Editing a minibinder against a NADAR domain-containing protein

The target is a NADAR domain-containing protein from Agaricomycetes.

Target sequence: MTGRPGDPVVPAPPVLTDAQRTANSGVPPQAMPVPDRGPPVKFDHTGELSGFVNHSQHRVMYKNKMYPTAMHLLEAMKFTEHPKLQERIRKCTDVGDMYPLSASFQDHVRPDWGQVFLRTMEDVLYIKFKQHPSLRTLLLRTGLADIVYADANDAYWGHGPSGDGANELGKALIRVRDRLRAEGER

Starting binder: SRERRIEIIRRKIREIEKAIESARSKFERARSILDSDSPDGKKVESRLISLYQKIDILYSMLRELE

All structures and binding changes described here are computational predictions, not experimental observations.

1. In the proline 39 to alanine variant, predicted recognition of the target is intact. This position in the binder's second helix only grazes target His45 with either residue, so there seems to be little to gain or lose. The starting design remains the baseline.

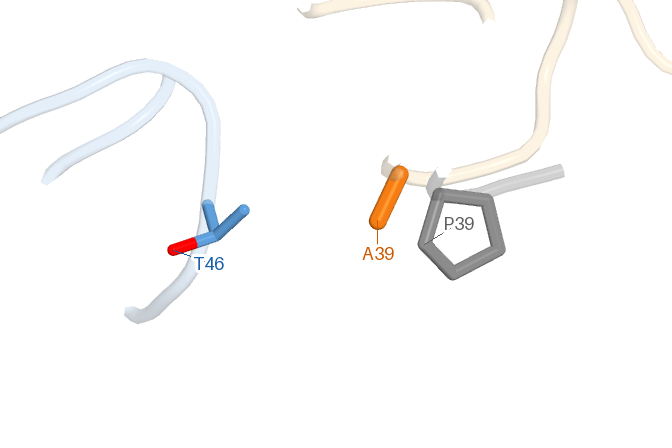
Proline 39 to alanine near target Thr46, with the old side chain in gray, the new one in orange and the target in blue. The close-ups each come from a single predicted structure, whose polar contacts are dashed; the text goes by what most predictions agree on, which may be fewer bonds.

2. Basically, isoleucine 57 to leucine pushes predicted binding upward. Both side chains reach from helix 2 to target Phe117 and Tyr156, so the contacts alone don't explain the gain. Leucine branches farther from the backbone, which may suit the helix or fit these rings better. Leu57 joins the baseline.

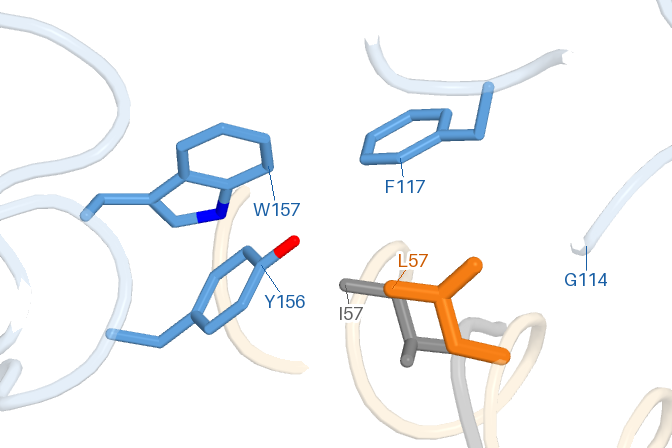
Isoleucine 57 to leucine, with target Gly114, Phe117, Tyr156 and Trp157.

3. The model suggests that lysine 43 to arginine plus leucine 57 to tyrosine leaves affinity far lower than before. In the baseline, these helix 2 residues rest against the target, Lys43 on His45 and Leu57 on Phe117 and Tyr156. The variant cannot be placed reliably on the target. Tyrosine may be too bulky here, but either edit could be responsible, and both are dropped.

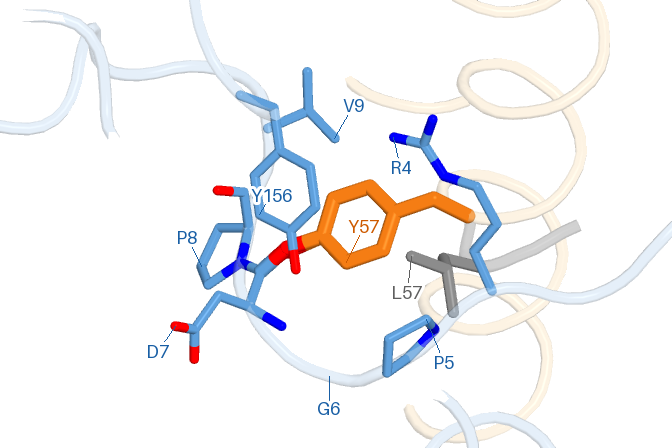
Leucine 57 to tyrosine, with target Arg4, Pro5, Gly6, Asp7, Pro8, Val9 and Tyr156.

4. Lysine 12 to glutamine appears detrimental to predicted binding. The edit removes a positive charge from helix 1, but neither residue makes lasting contact with the target, so the interface offers no explanation. The baseline keeps Lys12.

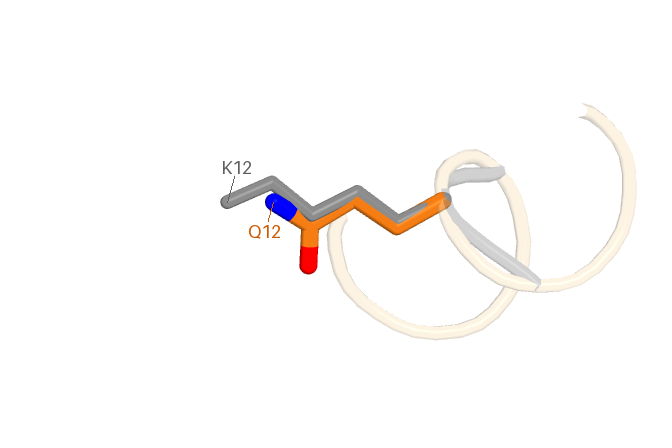
Lysine 12 to glutamine, with the old binder overlaid on the new pose and no target residue near enough to draw.

5. When serine 60 to isoleucine is applied, contact with the target should strengthen, according to the model. The small, polar serine in helix 2 only brushes target Trp113 and Gly114, whereas isoleucine sits against Trp113 and Phe117, plausibly covering more aromatic surface. The binder also shifts: its Lys54 hydrogen-bonds to the backbone of target Asn153, and its Leu57 reaches target Trp157. Binder Lys42 and Lys43 leave target His45, and binder Glu45 leaves target His55. Ile60 is carried forward.

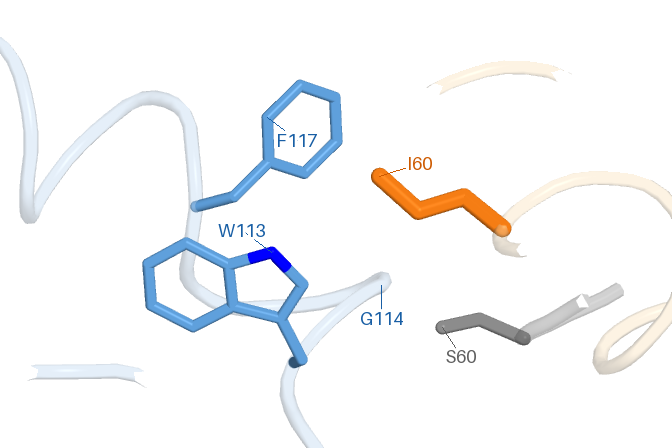
Serine 60 to isoleucine, with target Trp113, Gly114 and Phe117.

6. When introduced into this binder, tyrosine 59 to aspartate and arginine 63 to asparagine are predicted to impair binding severely. Before the edits, these helix 2 residues lie against target Gln106 and Val109, respectively; afterward, the model finds no dependable arrangement of the complex. The shorter polar side chains may fail to cover that surface, though their effects can't be separated. Neither is kept.

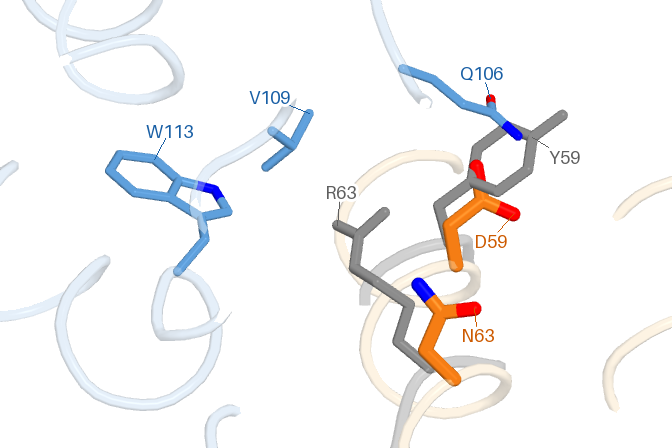
Tyrosine 59 to aspartate and arginine 63 to asparagine, with target Gln106, Val109 and Trp113.

7. In the leucine 57 to lysine variant, modelled recognition of the target is much poorer. Leucine nestles among target Phe117, Tyr156 and Trp157, while lysine retains only Tyr156. The likely problem is that a charged, flexible side chain is costly to bury and fills this aromatic patch badly. Leu57 stays.

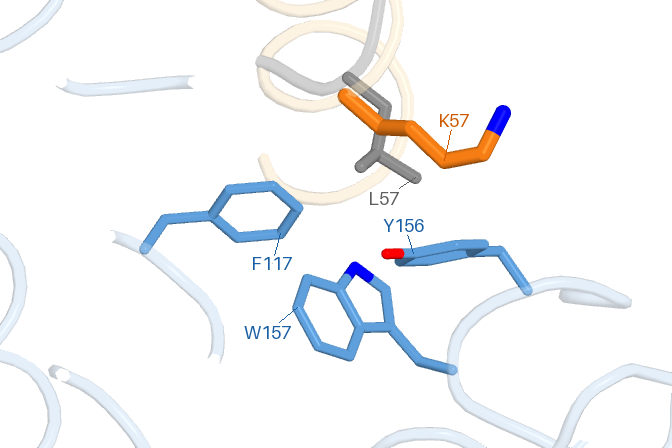
Leucine 57 to lysine, with target Phe117, Tyr156 and Trp157.

8. Together, tyrosine 59 to serine and isoleucine 60 to methionine push predicted binding downward. Serine hardly reaches target Gln106, while methionine keeps target Trp113 and Phe117 and adds Gly114. Elsewhere, binder Glu45 loses target Val95, and binder Leu57 loses target Trp157. Looser packing overall may explain the decline, which can't be pinned on one edit. The baseline is unchanged.

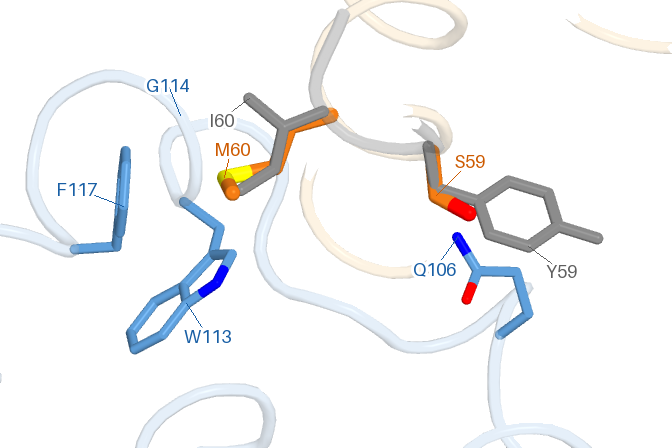
Tyrosine 59 to serine and isoleucine 60 to methionine, with target Gln106, Trp113, Gly114 and Phe117.

9. The model suggests that glutamate 28 to alanine leaves affinity about where it was. This helix 1 glutamate sits near another negative charge, target Asp97, and alanine has no stable contact. Removing a repulsion sounds useful, but perhaps water or the binder's nearby Arg31 already softens it. The edit is not adopted.

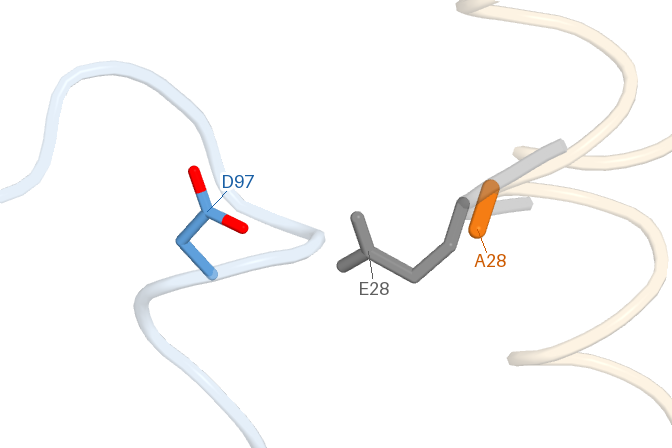
Glutamate 28 to alanine, with target Asp97.

10. Glutamate 64 to lysine appears inconsequential for predicted binding. Near the end of helix 2, glutamate hydrogen-bonds to target Gln115, whereas lysine merely skims target Gly114. The bond is probably worth little, as is common where water competes at an interface's edge. Glu64 stays.

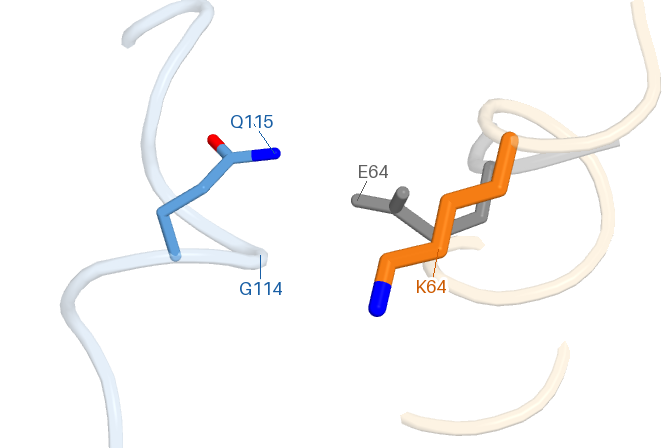
Glutamate 64 to lysine, with target Gly114 and Gln115.

11. When arginine 24 to glutamate and glutamate 45 to aspartate are applied, binding is expected to weaken sharply. Position 24 in helix 1 nearly lets go of target Pro100, and position 45 in helix 2 loses target Val95. The binder moves, bringing its Met61 onto target Pro13 while its Phe27 leaves target Gly96 and its Arg31 loses a salt bridge to target Asp94. The charge reversal near an acidic patch and the shorter reach at 45 could both contribute. Both edits are discarded.

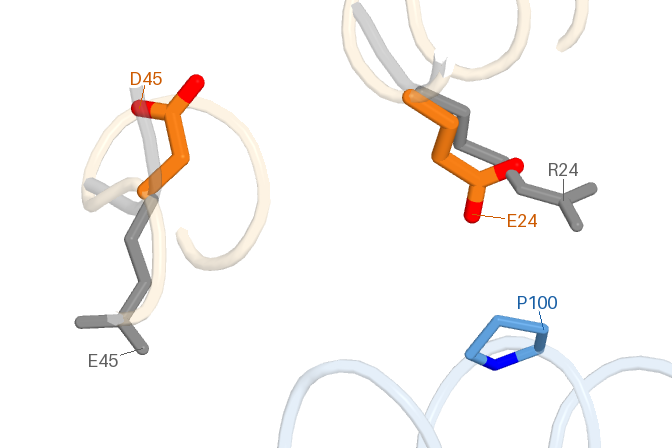
Arginine 24 to glutamate and glutamate 45 to aspartate, with target Pro100 and the old binder overlaid on the new pose.

12. When introduced together, isoleucine 49 to valine and arginine 63 to lysine improve predicted binding. Valine, midway along helix 2, keeps target His55, Val95 and Tyr99 but gives up Met71, and lysine loses the contact with target Val109. Binder Gln53 now meets target Met71, and binder Glu45 and Ser46 engage target His55, though binder Tyr52 leaves target Pro100. A smaller residue at 49 may let its neighbors settle in, but neither edit is tested alone. Both enter the baseline.

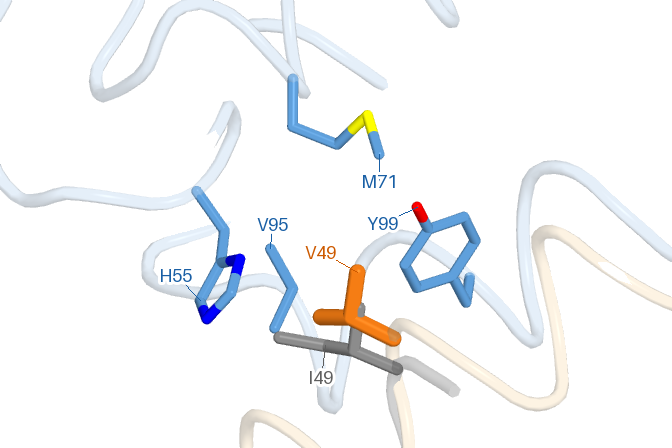
Isoleucine 49 to valine, with target His55, Met71, Val95 and Tyr99.

13. In the phenylalanine 27 to tyrosine variant, predicted recognition is essentially unchanged. Either ring extends from helix 1 over target Asp94 and Gly96, and the new hydroxyl hydrogen-bonds to Asp94. Binder Tyr52 regains target Pro100, but binder Glu45 comes close to the like-charged Asp94, so gains and costs may cancel. Phe27 is retained.

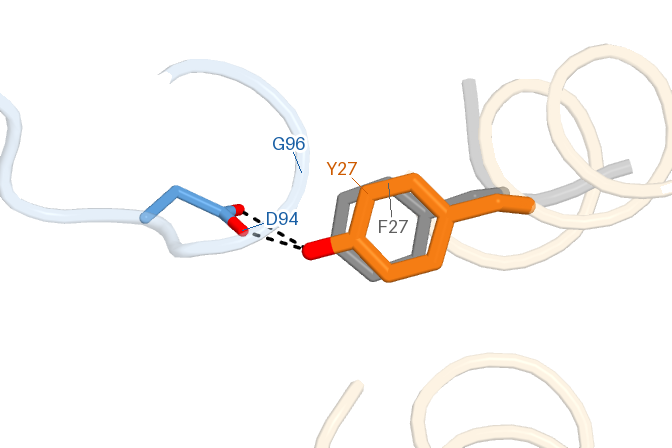
Phenylalanine 27 to tyrosine, with target Asp94 and Gly96.

14. Basically, lysine 12 to glutamine with arginine 24 to glutamine pushes computed binding upward. Position 12 still has no lasting contact, while position 24 trades packing against target Pro100 for a hydrogen bond to the backbone of target Gly96. As the binder repositions, its Arg31 settles against target Asp94 and its Ser46 loses the bond to target His55. Since Gln12 alone is unfavorable in variant 4, Gln24 is the likelier source of the gain, although the baselines differ. Both are carried forward.

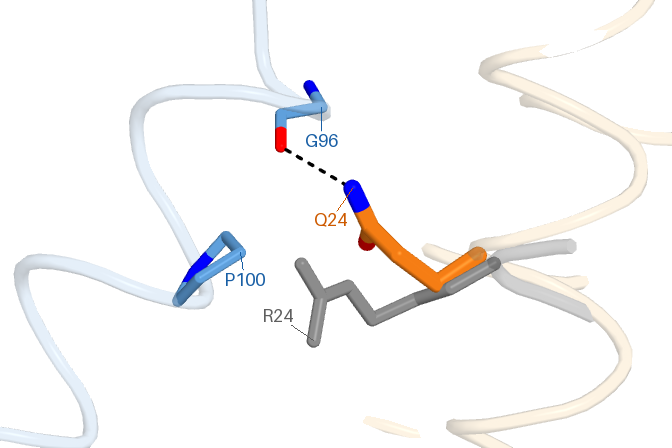
Arginine 24 to glutamine, with target Gly96 and Pro100.

15. The model suggests that arginine 31 to alanine plus lysine 63 to arginine leaves affinity lower than before. Alanine strips helix 1 of its salt bridges to target Asp94 and Asp97. Position 63 exchanges a contact with target Pro111 for a hydrogen bond to the backbone of target Gln106. Lost charge pairing is a plausible cause, though it isn't isolated here. Neither edit is kept.

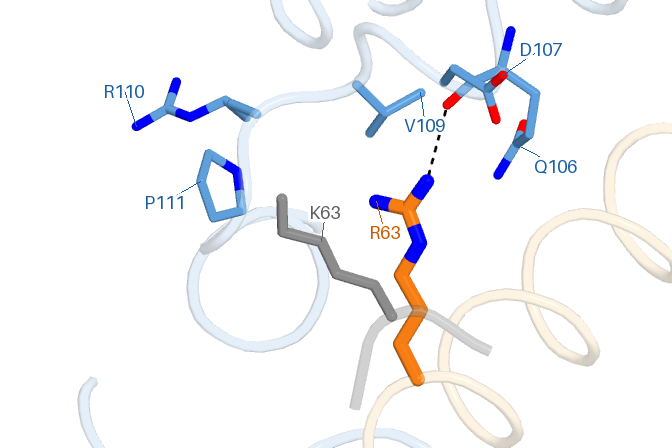
Lysine 63 to arginine, with target Gln106, Asp107, Val109, Arg110 and Pro111.

16. Isoleucine 60 to phenylalanine appears detrimental to modelled binding. Isoleucine touches target Trp113, Gly114 and Phe117, while phenylalanine keeps only Gly114, suggesting that the rigid ring fits poorly against the two aromatics. Binder Ser46 recovers its hydrogen bond to target His55, apparently without making up the difference. Ile60 stays.

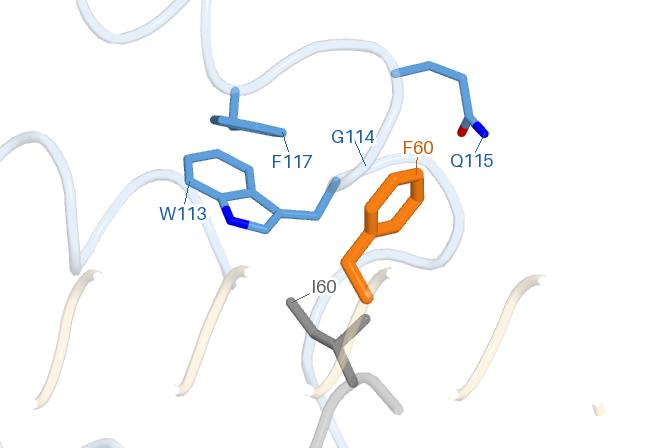
Isoleucine 60 to phenylalanine, with target Trp113, Gly114, Gln115 and Phe117.

17. When glycine 41 to arginine and glutamate 45 to leucine are applied in helix 2, binding is expected to stay about the same. Arginine adds a salt bridge to target Asp94 where glycine has no stable contact, and leucine lies against target His55 and Val95 as glutamate does. Binder Tyr52 gains target Pro100, but binder Arg31 and Val49 lose their packing against target Asp94 and Val95, respectively. The new contacts may simply replace old ones, and the baseline stands.

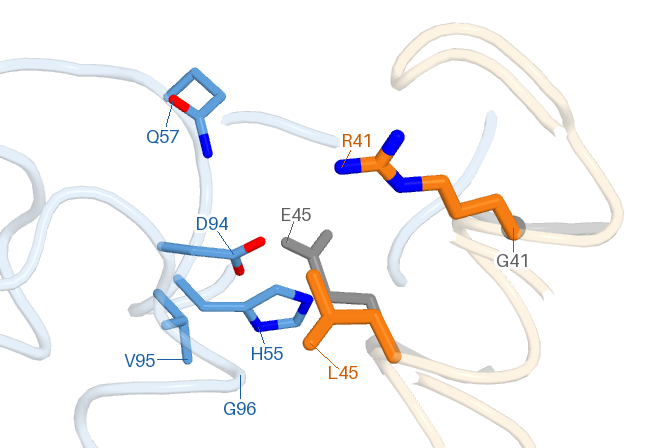
Glycine 41 to arginine and glutamate 45 to leucine, with target His55, Gln57, Asp94, Val95 and Gly96.

The best design overall is variant 14, which has a confidently modelled interface and is predicted to bind far better than the starting binder. It carries Gln12, Gln24, Val49, Leu57, Ile60 and Lys63.

Final binder: SRERRIEIIRRQIREIEKAIESAQSKFERARSILDSDSPDGKKVESRLVSLYQKIDLLYIMLKELE

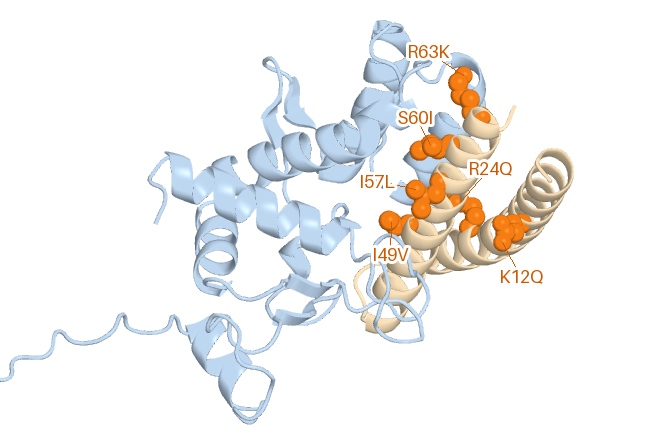
The whole final complex, with the target in pale blue, the binder in pale orange and the side chains that differ from the start as orange spheres.

For this target, the predictions favor aliphatic side chains along binder helix 2: leucine at 57 against target Phe117, Tyr156 and Trp157, isoleucine at 60 against target Trp113, Gly114 and Phe117, and, on the evidence of a paired edit, valine at 49 against target His55, Val95 and Tyr99. Around them, binder Tyr52 meets target Tyr99, binder Gln53 meets target Met71 and Trp157, and binder Asp56 forms a salt bridge with target Lys78, though no variant tests these three. On helix 1, the favored design offers a neutral hydrogen-bonding residue at 24 and an aromatic ring at 27 to target Gly96, and a positive charge at 31 to target Asp94 and Asp97.

The predictions argue against lysine at binder position 57 and phenylalanine at 60. Paired edits also cast suspicion on tyrosine at 57, small polar residues at 59, an acid at 24, a shorter side chain at 45 and the loss of Arg31. Extra polar contacts to target Asp94 bring no predicted benefit, so judge each new contact by what the rest of the interface gives up for it.